Q: An arginine on a target helix sits in the middle of this site, hydrogen bonding to the binder while facing one of the binder's own arginines. The target is the Impact N-terminal domain-containing protein from Saccharomycetales, and the binder is an 80-residue minibinder.

Target: MVNWNESEVLIDKKSKFQGRATVLKSAQDVETLLEDLVNNDKSIQKATHKHMYAWRVGSEQKGKIIATNQGMSDCGESGAGIRIMTLLERSKLVNVLVIVSRWYGGTALGPARFRHITTTAVESLRKGGFLKDGENGDDNGDGEGSKHEKKKSKKKRK

Starting binder: NLESLIEYLYEIAKNASPEERDATIDYFYSLAKKLEDVDYYDESEEAEERQAFRNRILELIFKLKQRRLRQNQEREERRQ

Structure prediction before any mutation:
């Protein structure tokens, strides 16, 4: 039984996003972890994008994090994988798999969808103890976990 | 144009010295950072293209770093 650390569900224009993070010991476990998640969760079975994801594995050597393998998937949302991977790289995280699920609400979101992917991924990592409060390159704009961070709470489109 | 420039710089950097590759990576990060100031409510085609371009820059950074990960994997396998 896998212990997934879950973000709250983020809702924007009826679209729903939710992040999940878990410990990953080996690249070979990724497929099984994703299959088990989908098979055991009926709401994910109905998701538009079941698991946009990124993962990294590696070790700590003399106080440095050394990544030895990584992978990502857009799961039908172009660019999602690299956004989650960039979060993991900037946060110097290894031995973790992060997914984000999306249920499409009928209205296109534009660039906001990438912010929601990152926000829910960050929240799942925080709940799992992979990140401390206030650590990351998050946009500051989503609400609950970003209070008093001194980062922009929200970016404007031009 | 800038899209062609980043692809060109990537092609040069992937076979360059580690120092030159790192300089290209730093430049790419600085460019990606400038693209973060997007109005999330802007649903224009231009805003979508900007995010796709930012994603591409991040992907090129990812590719430039892959050789280091492969080397790390090989070292770990030799140790255990």
């Amino acid at each position: 039984m896998v212990n997934w650390n879950e973000s709250e569900v983020l809702i924007d224009k009826k679209s729903k996003f939710q992040g999940r993070a878990t410990v990953l010991k080996s690249a070979q476990d990724v497929e099984t972890l994703l299959e088990d998640l989908v098979n055991n969760d009926k709401s994910i079975q109905k998701a538009t994008h079941k698991h946009m994801y990124a993962w990294r594995v590696g070790s700590e050597q003399k106080g440095k994090i050394i990544a030895t393998n990584q992978g990502m998937s857009d799961c039908g949302e172009s660019g999602a994988g690299i956004r989650i991977m960039t979060l993991l790289e900037r946060s110097k995280l290894v031995n973790v798999l992060v997914i984000v699920s999306r249920w499409y609400g009928g209205t296109a979101l534009g660039p906001a969808r990438f912010r929601h992917i990152t926000t829910t991924a960050v929240e799942s990592l925080r709940k799992g103890g992979f990140l401390k409060d206030g650590e990351n390159g998050d946009d500051n704009g989503d609400g609950e976990g970003s209070k008093h961070e001194k980062k922009k709470s929200k970016k404007k489109r031009k | 144009n800038l899209e062609s420039l980043i692809e060109y710089l990537y092609e040069i950097a992937k076979n360059a010295s580690p120092e030159e590759r790192d300089a290209t990576i730093d430049y790419f990060y600085s460019l990606a950072k400038k693209l973060e100031d997007v109005d999330y409510y802007d649903e224009s085609e231009e805003a979508e293209e900007r995010q796709a371009f930012r994603n591409r820059i991040l992907e090129l950074i990812f590719k430039l770093k892959q050789r280091r990960l492969r080397q790390n994997q090989e070292r770990e396998e030799r140790r255990q």

How do they fit together?

A: The structures and binding effects described here all come from computation rather than experiment. The binder's third helix runs along the target, with Glu48 near target Arg113, Asn55 at that central arginine, Arg83, and Leu69 against a strand. The binder loop before this helix also reaches the target.

Q: What does the mutation E48I do?

A: Predicted affinity decreases sharply. Binder Glu48 forms a salt bridge with target Arg113, whereas the uncharged isoleucine only rests against target Gly110. The binder shifts, and its Leu69 and Asn72 lose some packing on the distant strand.

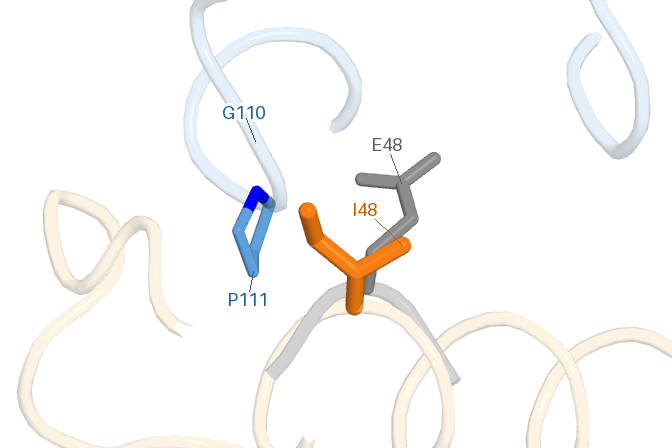
E48I near target Gly110 and Pro111, with the old binder overlaid on the new pose, the old side chain gray, the new one orange and target residues blue. Each close-up shows one of several predicted models, with close polar atoms joined by dashes; a bond that most other predictions lack is treated as absent in the text.

Q: And a tyrosine there, E48Y?

A: This candidate is predicted to bind far more weakly. Tyrosine lies against target Gly110 and hydrogen bonds to its backbone, which apparently cannot replace the salt bridge. Again the binder moves and gives up strand contacts.

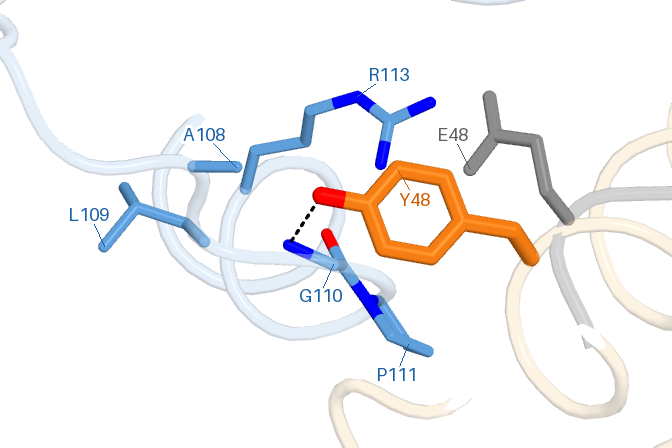
E48Y with target Gly110, Pro111 and Arg113.

Q: How does E48W fare?

A: Computed binding goes down steeply. Tryptophan packs against target Arg113, and in the altered pose binder Tyr40 meets target Pro111. Touching the arginine seems a poor substitute for pairing with its charge.

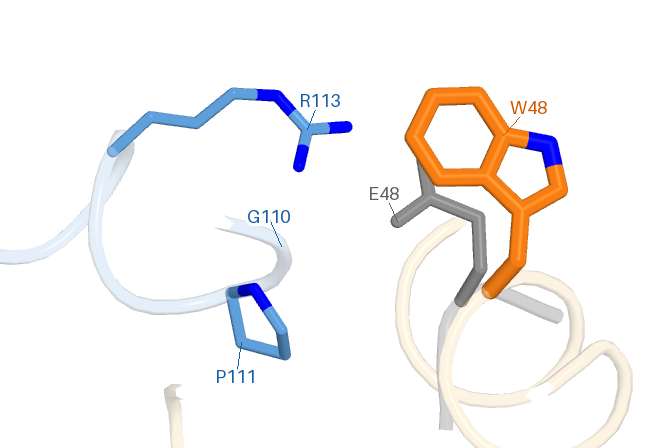
E48W beside target Gly110, Pro111 and Arg113.

Q: What about E48Q?

A: The predicted effect is strongly negative. Glutamine has nearly the shape of glutamate, yet it only grazes target Gly110 and Arg113, and the pose changes. So close a comparison points to the negative charge as the missing ingredient.

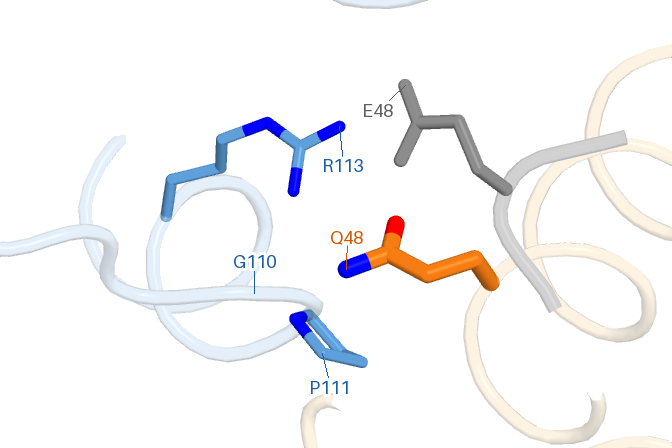
E48Q alongside target Gly110, Pro111 and Arg113.

Q: Farther along the helix, what comes of L69F?

A: Predicted affinity decreases. Binder Leu69 lies along the target strand from Ala67 to Gln70. Phenylalanine keeps most of that packing but misses target Asn69, and binder Gln66 loses its hydrogen bond to target Gln70. The ring may be too bulky for its neighbors to stay seated.

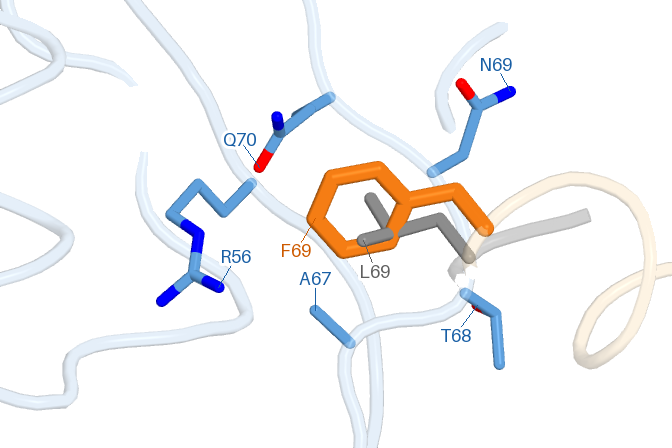
L69F against target Ala67, Thr68, Asn69 and Gln70.

Q: What happens with E36Y, in the binder's loop?

A: It is predicted to be very damaging. Glu36 has no lasting target contact. Tyrosine reaches target Asp142, but the binder repositions and its Gln73 stops packing against target Thr68. These small changes do not account well for so large a drop.

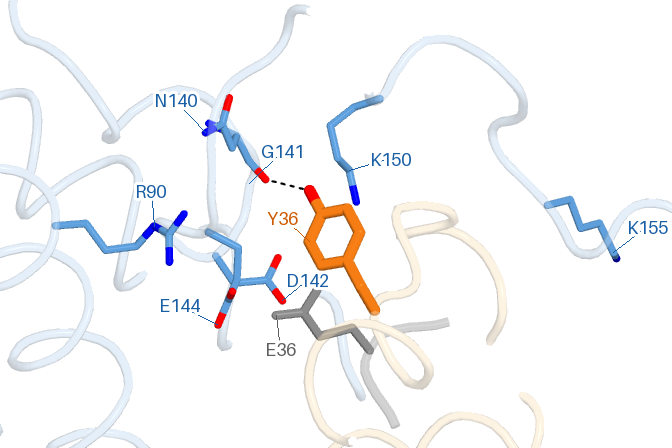
E36Y near target Asn140, Gly141 and Asp142.

Q: Back on the third helix, how about E48D?

A: Computed binding goes down, though less than with the uncharged replacements. Aspartate keeps the salt bridge to target Arg113, but the pose shifts, and binder Leu69 and Asn72 lose their contacts with target Ala67. The shorter side chain may pull the helix out of place, suggesting that reach matters along with charge.

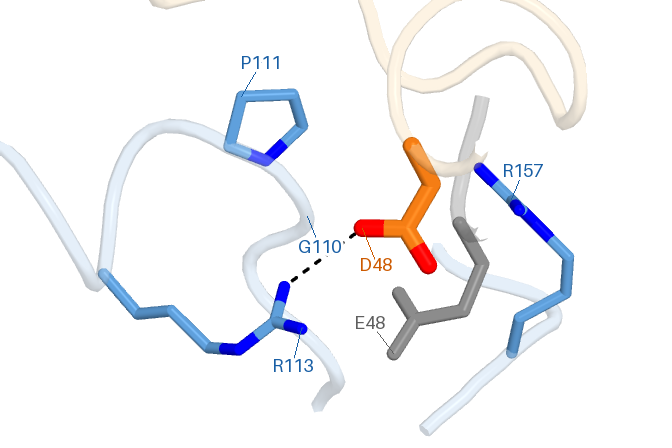
E48D with target Gly110, Pro111 and Arg113.

Q: What is the prediction for N55V?

A: The candidate is predicted to bind much more weakly. Binder Asn55 nestles against target Gly79 and Ile82 and hydrogen bonds to Arg83. Valine, with no polar group on its side chain, retains only Gly79. The binder also moves, and its Gln51 separates from target Phe114.

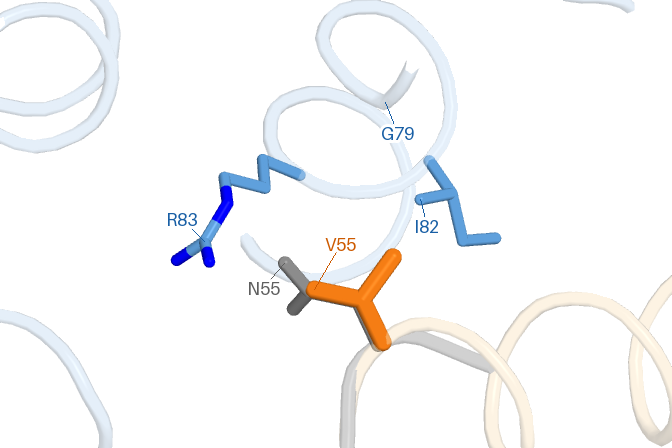
N55V by target Gly79, Ile82 and Arg83, with the old binder overlaid on the new pose.

Q: And D37P, in the loop?

A: Predicted affinity increases, and this candidate replaces the starting design as the current lead. Binder Asp37 has no steady partner, while proline packs against target Pro111. In the new pose, binder Tyr29 meets target Arg90 and Asn140, and binder Glu36 meets Gly141, although binder Glu43 loses its salt bridge to target Lys13 and binder Leu58 leaves Ile82. Proline restricts the backbone, so it may hold the loop in a useful shape as well as add nonpolar contact.

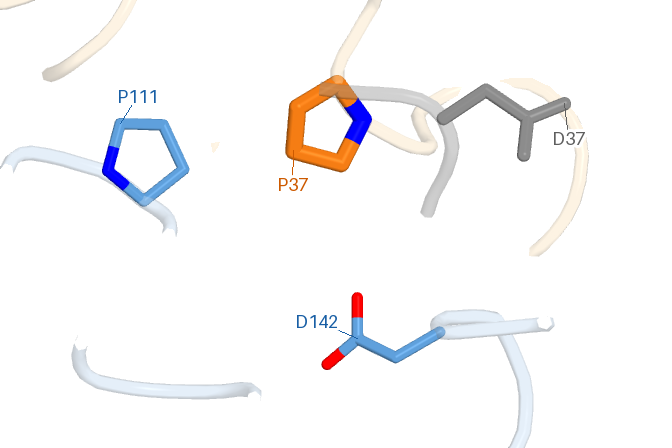
D37P near target Pro111 and Asp142, with the old binder overlaid on the new pose.

Q: With Pro37 carried forward, what does Y41T do?

A: Its predicted effect is negative. In the current lead, loop residue Tyr41 hydrogen bonds to target Asp12 and lies against Asp12, Lys13 and Ala112. Threonine also has a hydroxyl but makes no steady contact, probably for lack of reach. Binder Glu43 regains its salt bridge to target Lys13 without making up the difference.

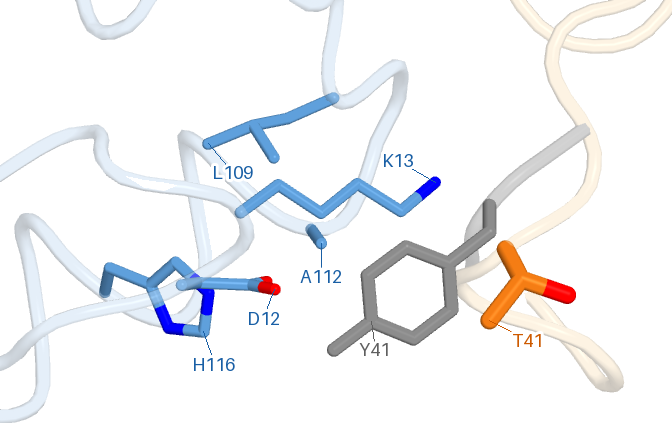
Y41T with target Asp12, Lys13 and Ala112.

Q: How does N55Q compare with the current lead?

A: It is predicted to bind more weakly. Glutamine preserves the hydrogen bond to target Arg83 and the contact with Gly79, but loses Ile82, and binder Gln51 no longer bonds to Arg83. Both valine and glutamine give up Ile82, which suggests that asparagine's particular size and shape count here.

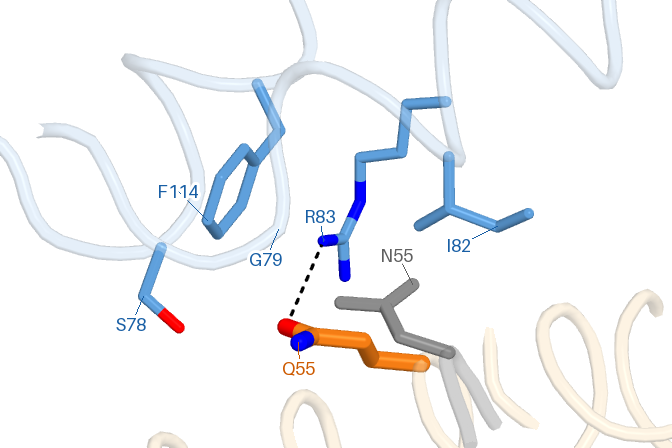
N55Q among target Gly79, Ile82 and Arg83.

Q: What about L69I?

A: Computed binding goes up, so the current lead now carries D37P and L69I. Isoleucine covers the same target stretch as leucine, Ala67 to Gln70. The gains appear elsewhere: binder Tyr29 hydrogen bonds to target Glu89, and binder Leu58 returns to target Ile82. A compact, differently branched side chain may seat the helix better than leucine or phenylalanine, though the local contacts do not show how.

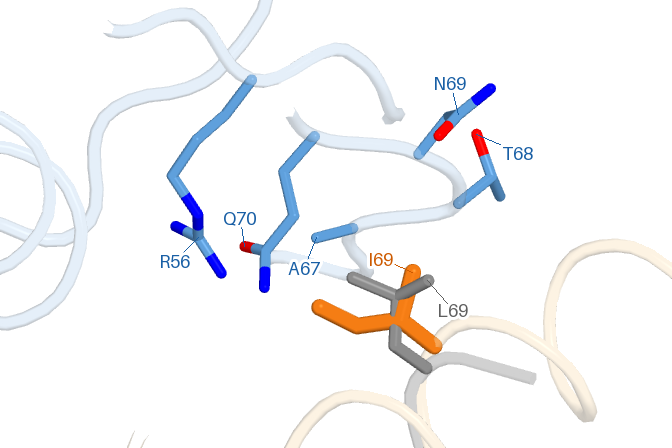
L69I against target Ala67, Thr68, Asn69 and Gln70.

Q: Near the tip of that helix, what does E76V change?

A: Predicted affinity stays about level, and the mutation is not kept. Binder Glu76 hydrogen bonds to target Gln61, whereas valine just brushes target Thr68. That bond at the edge of the interface appears to contribute little, perhaps because water competes for it.

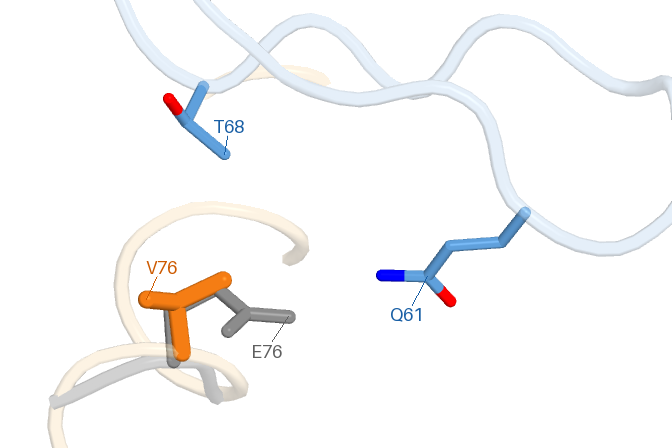
E76V near target Gln61 and Thr68.

Q: And R54I, earlier in the same helix?

A: It is predicted to be tolerated, with no gain, so the current lead stands. Binder Arg54 sits near the like charge of target Arg83, but also forms a salt bridge with target Asp142 and a hydrogen bond to the Asn140 backbone. Isoleucine scarcely reaches Arg83 and drops both bonds. Relief from repulsion may offset the lost attraction.

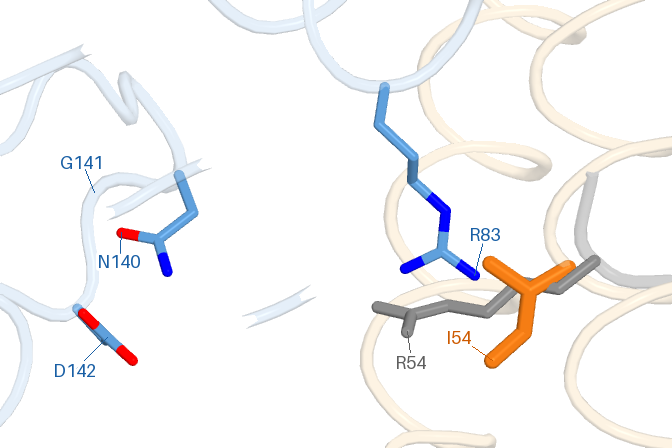
R54I with target Arg83, Asn140 and Asp142.

Q: What follows from F62T?

A: A large decrease in predicted affinity. Binder Phe62, midway along the third helix, spreads over target Gln70, Met72, Ile82 and Met85, a mostly hydrophobic patch. Threonine reaches only Met72, the pose changes, and binder Gln66 loses its bond to target Gln70. A small polar side chain probably leaves too much of this patch uncovered.

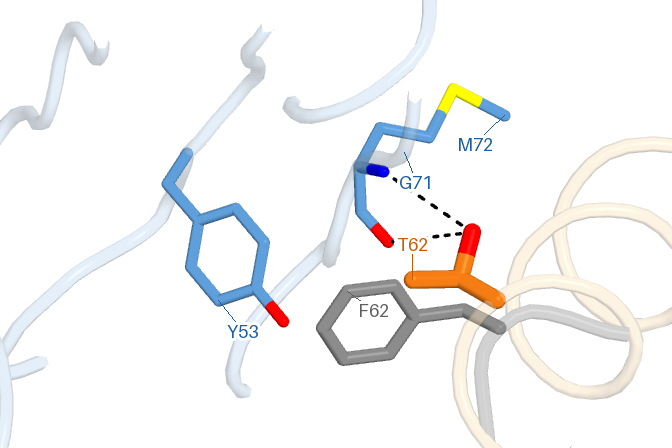
F62T by target Tyr53, Gly71 and Met72, with the old binder overlaid on the new pose.

Q: In the second helix, how does K33G fare?

A: Computed binding is essentially unchanged, and the current lead keeps its lysine. Binder Lys33 only skims target Asn140 and Gly141, and glycine still skims Asn140, so there seems to be little interaction to lose.

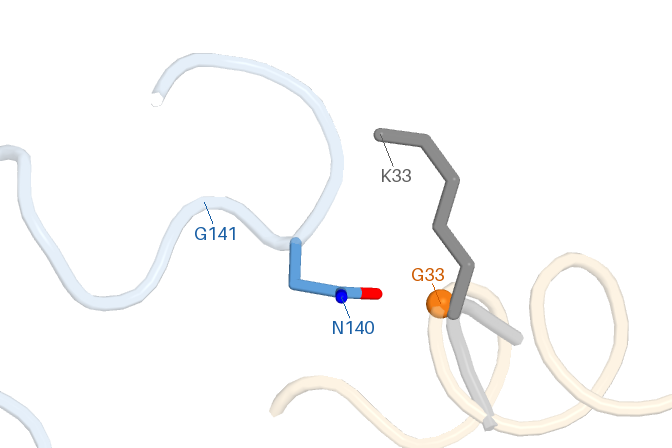
K33G beside target Asn140 and Gly141.

Q: What does R54K do?

A: The predicted effect is about neutral, so binder Arg54 stays. Lysine packs against target Arg83 and keeps the like charge there, while losing arginine's bonds to target Asn140 and Asp142. That weakens the idea of a trade between repulsion and attraction. A simpler reading, which fits isoleucine too, is that this position matters little overall.

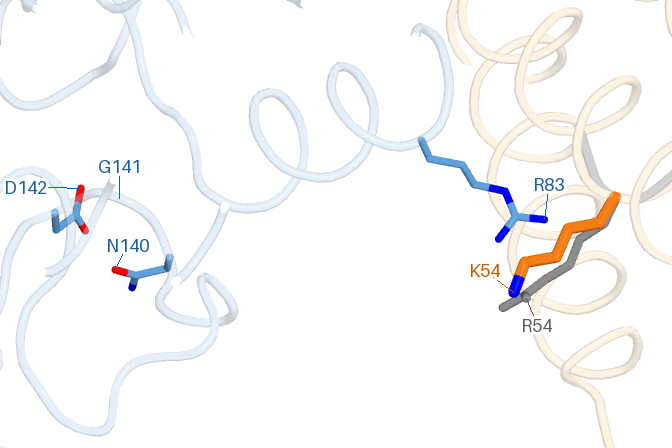
R54K with target Arg83, Asn140 and Asp142.

Q: And the mutation E76L?

A: It is predicted to be tolerated but brings no advantage, and it is not carried forward. Like valine, leucine gives up the hydrogen bond to target Gln61 and hardly meets Thr68. Binder Tyr29 also loses its bond to target Glu89, so neither bond looks essential.

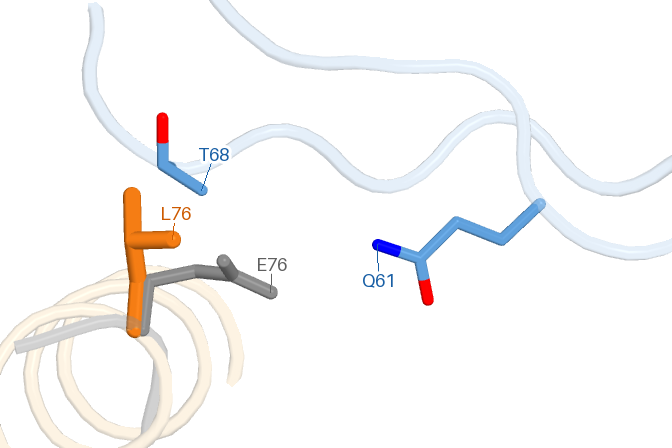
E76L near target Gln61 and Thr68.

Q: Which candidate comes out best overall?

A: The one combining D37P and L69I. It is predicted to bind far more tightly than the starting design, and its interface is modelled with confidence.

Its sequence is: NLESLIEYLYEIAKNASPEERDATIDYFYSLAKKLEPVDYYDESEEAEERQAFRNRILELIFKLKQRRIRQNQEREERRQ

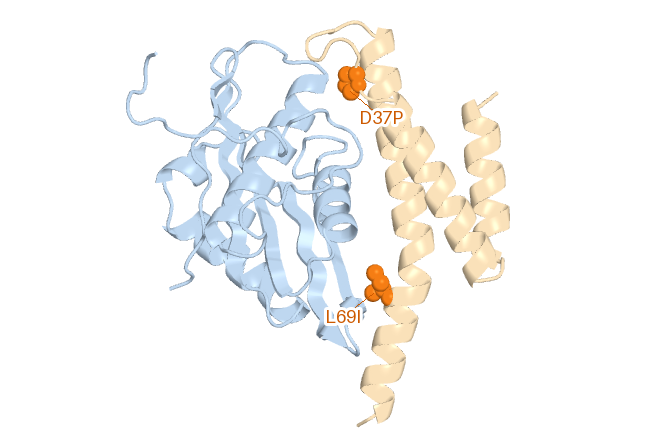
The whole final complex, with the target pale blue, the binder pale orange and the side chains changed by D37P and L69I as orange spheres.

Q: So what does this target want from a binder?

A: The predictions favor a long helix with distinct chemistry at each anchor. Binder position 48 needs a negative charge for target Arg113, preferably with glutamate's reach. Position 55 suits asparagine, which bonds to target Arg83 while fitting against Gly79 and Ile82. Position 62 calls for a large hydrophobic group such as phenylalanine over target Met72, Ile82 and Met85. At position 69, against the target strand, isoleucine is preferred to leucine. In the binder's loop, they favor proline at 37, next to target Pro111, and tyrosine at 41, reaching target Asp12 and Lys13.

They argue against removing the charge at binder position 48, putting valine or glutamine at 55, shrinking the aromatic residues at 41 or 62 to threonine, or introducing phenylalanine at 69 or tyrosine at 36. Binder positions 33, 54 and 76 accept the replacements tried with little predicted change, even where a modelled hydrogen bond or salt bridge disappears.